Interviewer: The binder covers a patch of beta strands and an adjoining loop on a pyridoxamine 5'-phosphate oxidase-related FMN-binding protein from Actinomycetes.

The target sequence is: MKLDSAGLEILTREECLKLLASTPIGRIVFTDRALPAVQPVNFCLHEGLIVIRTTATSRLAMAARNTIVAFEGDHFDIETRTGWSVTAVGHARGVTDPEELERLSKLPLIPWAPGVREHYIVISPEQVSGRRLVR

The starting minibinder, 64 residues long, is: SREELAEKMDSLFKQMLEAAIKKDKETARKFFESFRKNLDEYLPEEEAKIQKAFAEAAFRLLFR

The predicted pose of the binder on its target:
Amino acid sequence: MKLDSAGLEILTREECLKLLASTPIGRIVFTDRALPAVQPVNFCLHEGLIVIRTTATSRLAMAARNTIVAFEGDHFDIETRTGWSVTAVGHARGVTDPEELERLSKLPLIPWAPGVREHYIVISPEQVSGRRLVR
Amino acid sequence: SREELAEKMDSLFKQMLEAAIKKDKETARKFFESFRKNLDEYLPEEEAKIQKAFAEAAFRLLFR
């Protein structure tokens, strides 16, 4: 077990991805017309990729089509004093391929209201790092 | 122009993230500081303070 200078466990890539897969909400970090944005999103991991279902008219759909972003997931339990945090950095792309859309539409993501045009964003976690609270 | 400054700021933020992919904290900090400085030019003082706080949070996420 490797610790950082603050005594937190330094996680491997495999541990980070496993923990990310265990939580349904994360935060995507990007700029929207010069301004930094941190937006909570429902997501899942699919074949090592972070998949987000949003609406076609969202600021996220417009700003994160073909760019580099950060993504963060965490979980903390105050009673047990346990928890972890994982950050991924990588390229985000909008999904346009009909065959890929069909596959992603089957993922267990929170559905949007009827009549809303859905859009998918896929993030490749190129750099992943994480910390776990050790008590 | 304002558009040119906005494009420059988007680029600085992306370069900060690219440096993070390379685990190059020094380079990432350089781009973060440049992005932060440009917020003072892009926004009125009070709005710039708010957006600098968001940018700081983003930078801290990269190197926890």

How do they meet?

Designer: The binder's three helices lie against the target's R33 and A34 loop and against strand residues including T31, L35, P36, I68 and V89. All structures and binding changes here are computed predictions, not laboratory measurements. Each variant is compared with its parent, the best design up to that point.

Interviewer: Does K14->N + Y42->I + L62->T improve binding?

Designer: No, a large regression is predicted. In the parent, binder K14 rests on target I68, binder Y42 covers target A34 and L35, and binder L62 grazes the strands. The variant has no reliable placement, and the three effects can't be separated.

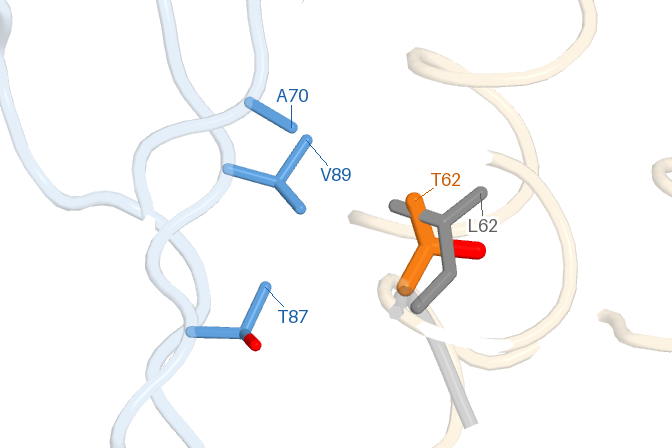
L62->T is shown with the old side chain in gray, the new one in orange, and target A70, T87 and V89 in blue. These views use one predicted model apiece and draw its polar contacts as dashes; the text counts only contacts that most of the models share.

Interviewer: How's binding affected by D10->N?

Designer: Negatively, in the prediction. D10, on the binder's first helix, hydrogen bonds to target T31 and the backbone of A34. Asparagine is nearly the same size, yet the binding pose becomes uncertain. That suggests the carboxylate matters, through its charge or its ability to accept hydrogen bonds.

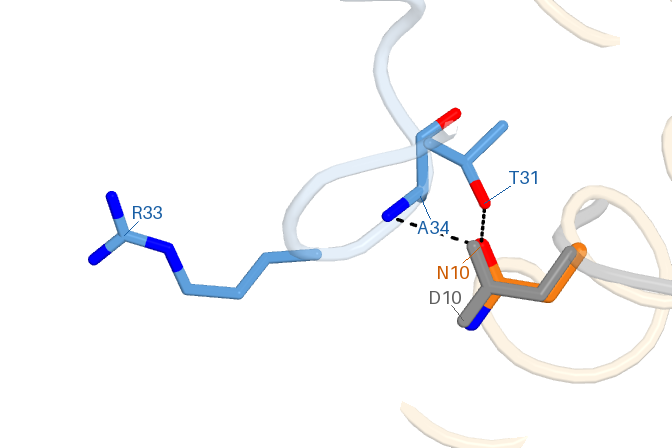
D10->N is shown with target T31, R33 and A34.

Interviewer: True or false: E18->F would cost the binder some binding.

Designer: True, binding is predicted to drop. Either side chain reaches from the first helix to target I68, but binder L17 loses target V89, and binder R64 loses its backbone hydrogen bond to target R131. The ring may disturb how the binder sits.

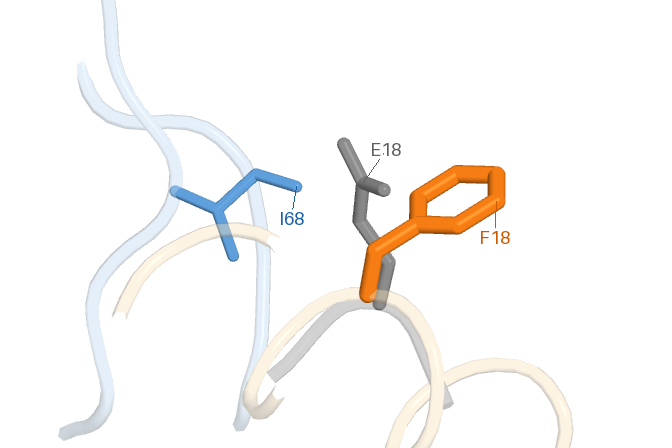
E18->F is shown beside target I68.

Interviewer: If L17->Y went in, would the complex be more or less stable?

Designer: Much less stable, as modelled. Binder L17, on the first helix, nestles against target I68, V69 and V89, and no dependable pose emerges with tyrosine. Its long, polar-tipped ring probably fits this hydrophobic patch poorly.

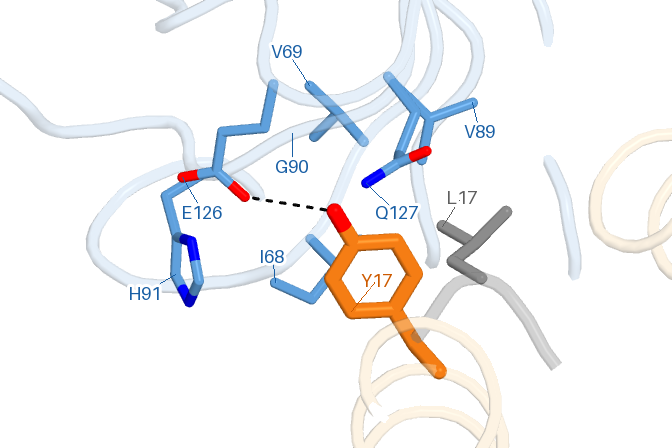
L17->Y is shown among target residues including I68, V69 and V89.

Interviewer: Assuming F35->Y were built, would it beat the parent?

Designer: Most likely, yes; it is predicted to bind better. F35, on the binder's second helix, touches target T31 and P36. Tyrosine keeps T31, exchanges P36 for A34, and hydrogen bonds to the A34 backbone. The added hydroxyl plausibly helps secure the target's loop. This variant becomes the parent.

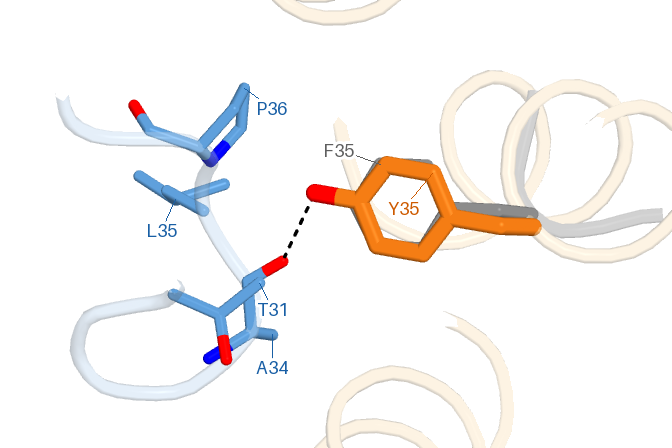
F35->Y is shown with target T31, A34, L35 and P36.

Interviewer: Is E18->Y + I21->N + Y35->I an improvement?

Designer: No, it is a large predicted regression, with no trustworthy pose. In the parent, binder E18 touches target I68, and binder I21 lies against target I68, V89, E126 and Q127. Asparagine makes that position polar, while isoleucine cannot replace the hydroxyl of binder Y35. Any of these changes could contribute.

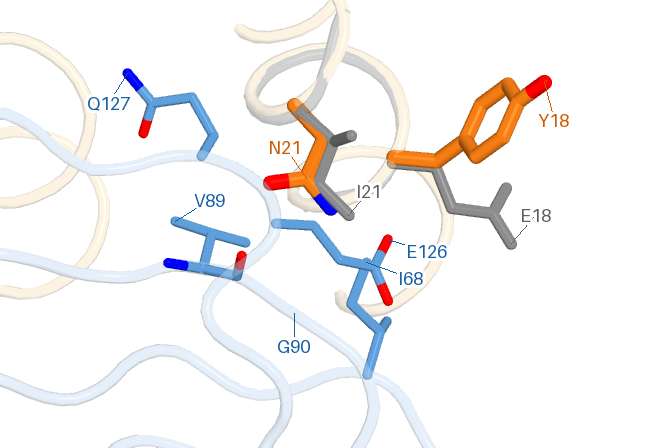
I21->N and E18->Y are laid onto the parent's pose, near target I68, V89, E126 and Q127.

Interviewer: How does A6->F + A20->M + Y42->W affect binding?

Designer: Very negatively, by prediction. On the binder's first helix, A6 and A20 only brush target A34 and Q127 respectively, while binder Y42 rests on target A34 and L35. All three side chains grow, so crowding is possible, but the variant's placement is too uncertain to tell.

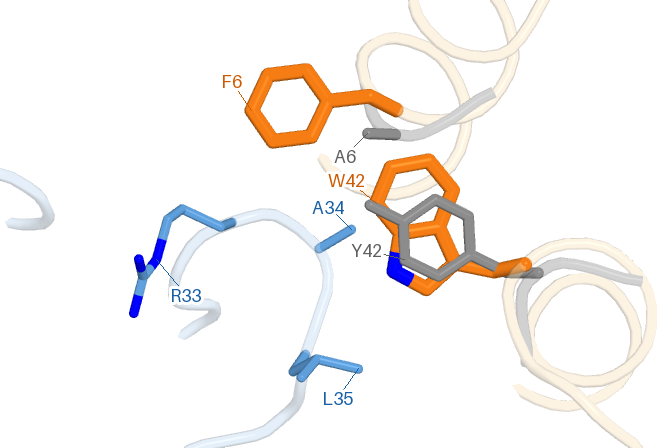
Y42->W and A6->F are shown with target R33, A34 and L35.

Interviewer: True or false: Y42->R would cost some binding.

Designer: True, a loss is expected. At this second-helix position, arginine keeps target A34 but lets go of L35, and binder A55 parts from target P36. A flexible, charged side chain probably covers the target's leucine less well than a ring does.

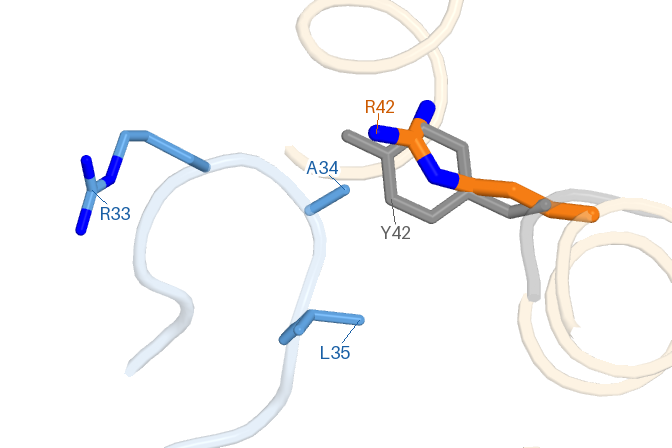
Y42->R is shown with target R33, A34 and L35.

Interviewer: With D10->Y + I21->S + Q51->W, would the complex be more or less stable?

Designer: Far less stable in the prediction, with no clear pose. The binder gives up the D10 carboxylate facing target T31 and A34, and the I21 side chain against target I68 and V89. It also adds third-helix bulk beside target P36. No single substitution can be blamed.

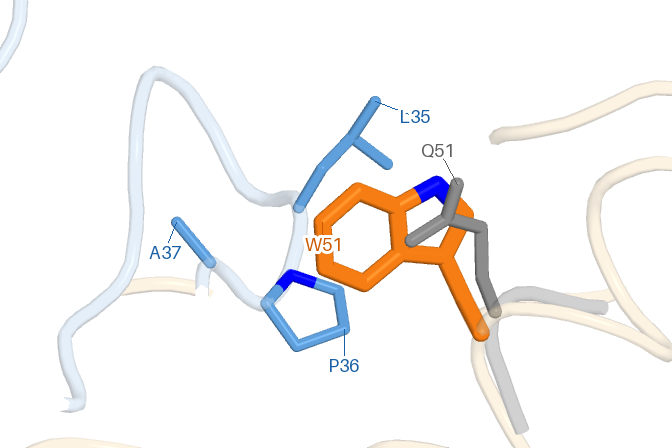
Q51->W is laid onto the parent's pose, beside target L35, P36 and A37.

Interviewer: If L61->A were built, would it beat the parent?

Designer: Probably not; it is predicted to fall short. L61, on the binder's third helix, makes a backbone hydrogen bond to target T87, which alanine only skims. Binder Q51 and A55 both lose target P36, though the first helix gains contacts with target R33 and T67. Leucine's bulk may help seat the third helix.

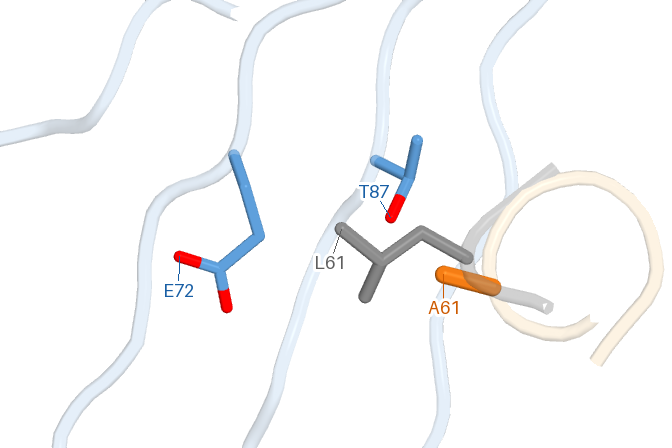
L61->A is shown with target E72 and T87.

Interviewer: Does A58->I represent an improvement?

Designer: Yes, a large predicted improvement. A58, on the binder's third helix, hardly reaches target V29. Isoleucine presses against target V29, P36 and V38, apparently filling hydrophobic space that alanine leaves empty. Binder F54 also gains target V38, and binder R64 hydrogen bonds to the target's S85 backbone, although a few contacts elsewhere drop away. The new parent carries Y35 and I58.

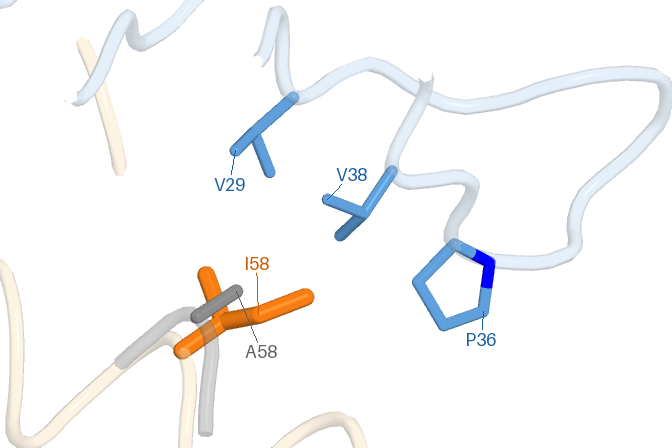
A58->I is shown with target V29, P36 and V38.

Interviewer: How's binding affected by D10->E + Y42->L + R64->Q?

Designer: It isn't, really, as modelled. Binder E10 keeps the hydrogen bonds to target T31 and A34 and adds one to the R33 backbone. At the binder's tail, Q64 preserves those to target S85, T87 and R131. Binder L42 loses tyrosine's bond to target R33 and only grazes A34 and L35. Gains and losses may cancel, and the parent stays.

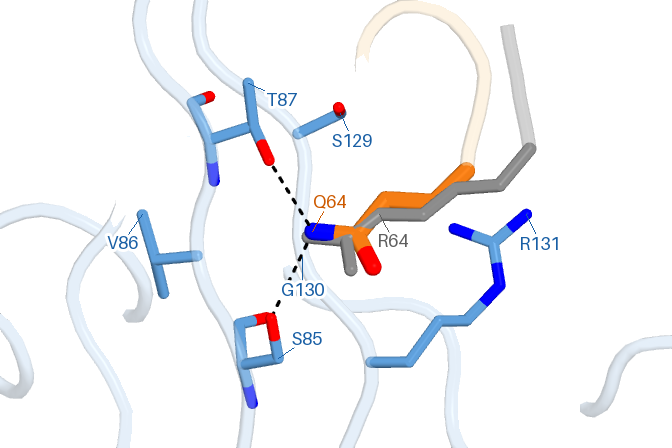
R64->Q is shown with target residues including S85, T87 and R131.

Interviewer: True or false: D10->E + K23->G + Y42->F would cost some binding.

Designer: False; predicted binding is retained, and the parent is unchanged. Binder E10 loses the bond to target T31 but bonds to the R33 and A34 backbone. Glycine in the binder's loop gives up target Q127, while binder F42 still covers target A34 and L35. Neither the lysine nor that tyrosine's hydroxyl seems essential in this combination.

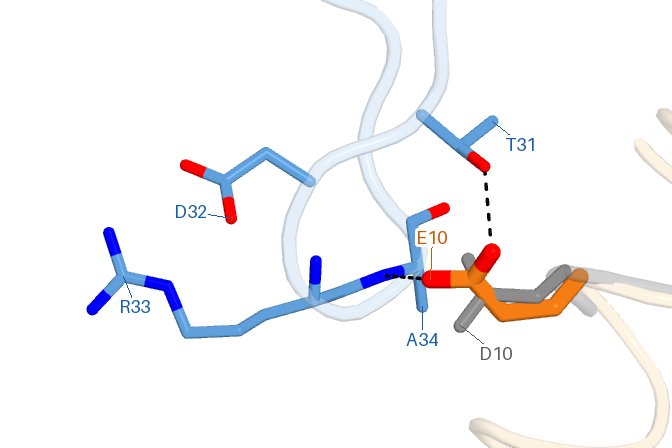
D10->E is shown with target T31, D32, R33 and A34.

Interviewer: Would L39->K make the complex more or less stable?

Designer: Much less stable, the prediction says. Binder L39, on the second helix, lightly touches target L35, and lysine just brushes target A34, L35 and P36. The first helix even gains contacts, so the contacts don't explain the drop. Perhaps a charge here is costly to bury or upsets the binder's own packing.

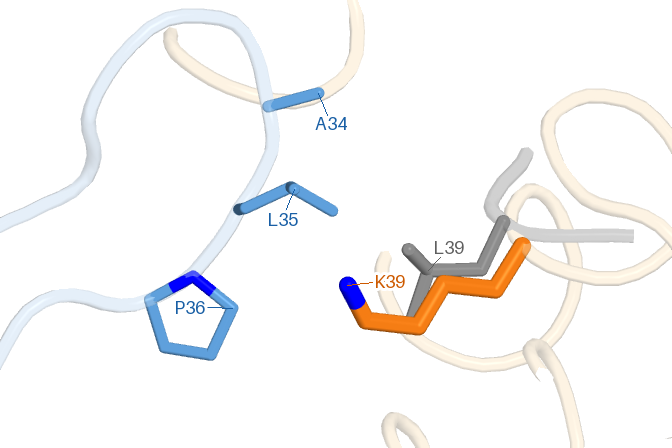
L39->K is shown with target A34, L35 and P36.

Interviewer: Assuming I21->Y + K23->H + Y42->W were built, would it beat the parent?

Designer: Probably not; it is expected to fall far short. Binder Y21 gains target H91 and a hydrogen bond to E126, but loses V89. Binder H23 keeps target Q127, and binder W42 keeps target A34 and L35 without the bond to R33. Meanwhile binder K14, L17 and L43 lose target I68, V89 and L35 respectively. The larger rings may displace their neighbours.

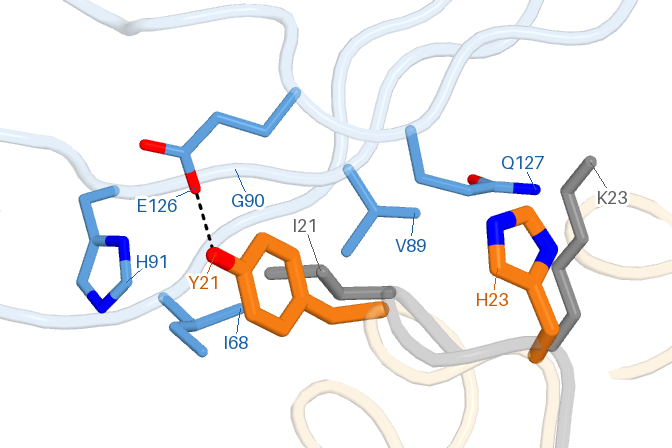
I21->Y and K23->H are shown with target I68, V89, H91, E126 and Q127.

Interviewer: Does A28->G + Q51->A + F54->A improve binding?

Designer: Yes, an improvement is predicted. On the binder's third helix, A51 settles against target P36, while A54 loses target V38 and scarcely reaches P36. Binder position 28, on the second helix, has no lasting target contact either way. Binder F13 regains target F30 and binder K14 hydrogen bonds to target T67, though the tail loses its bond to target T87. Smaller side chains may allow better seating, but the credit can't be divided. All three carry forward.

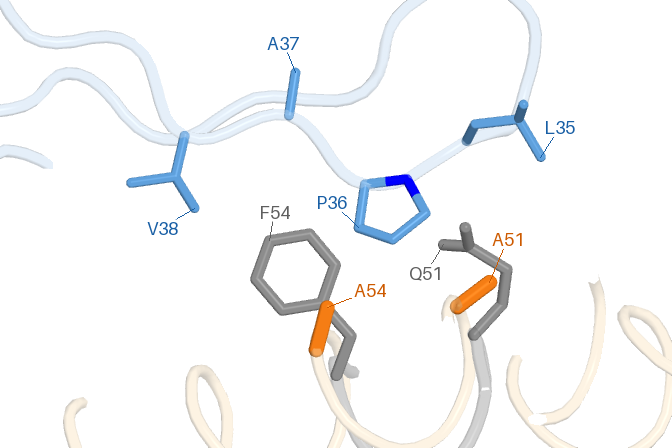
F54->A and Q51->A are shown with target L35, P36, A37 and V38.

Interviewer: How's binding affected by L61->V?

Designer: Hardly at all, in the prediction, so leucine stays. Binder L61 now rests on target E72 and T87, and valine keeps only T87. Given alanine's result in an earlier parent, a medium-sized hydrophobic side chain may be enough.

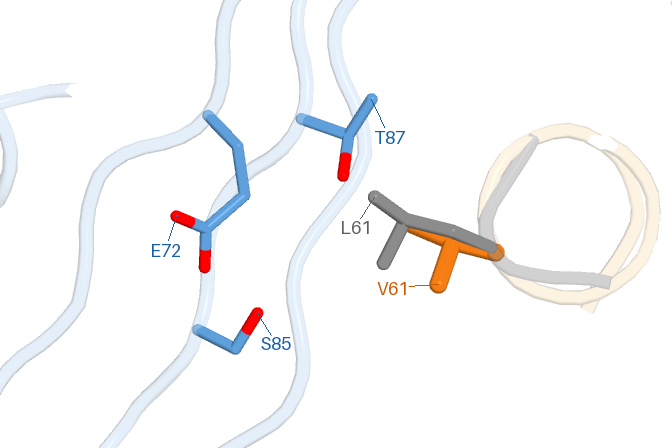
L61->V is shown with target E72, S85 and T87.

Interviewer: Which design comes out best overall?

Designer: The one carrying A28->G + F35->Y + Q51->A + F54->A + A58->I. Its interface is modelled with confidence, and it is predicted to bind far better than the start.

Its sequence is: SREELAEKMDSLFKQMLEAAIKKDKETGRKFFESYRKNLDEYLPEEEAKIAKAAAEAIFRLLFR

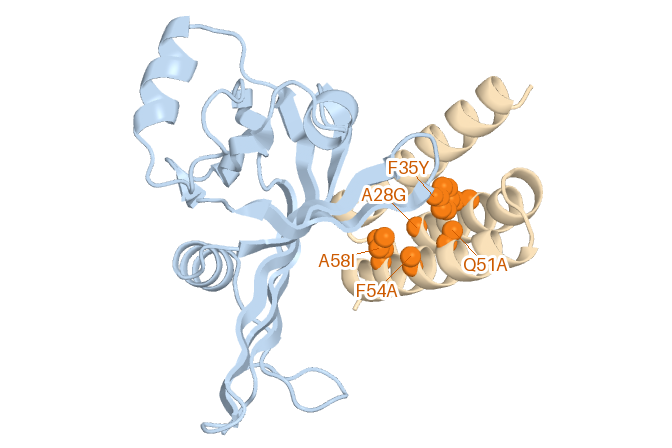
The final complex is shown with the target in pale blue, the binder in pale orange, and side chains that differ from the start as orange spheres.

Interviewer: So what does this target want from a binder?

Designer: The predictions favor fitted aliphatic side chains on the strands: binder I58 against target V29 and V38, binder L17 and probably I21 against target I68 and V89, and leucine or valine at binder position 61 over target T87.

Around the target's loop, they favor hydrogen bonds to the A34 backbone, from binder Y35 and an acidic residue at position 10. Binder position 42 seems best kept hydrophobic, with tyrosine, phenylalanine or leucine beside target L35. The tail accepts arginine or glutamine near target S85, and small residues at binder positions 28, 51 and 54 are favored as a group.

In the binder, the predictions argue against neutral asparagine at 10, aromatic rings at 17 or 18, positive charge at 39 or 42, and alanine at 61. Replacing I21 or putting tryptophan at 42 also looks risky, though that evidence comes only from combined substitutions.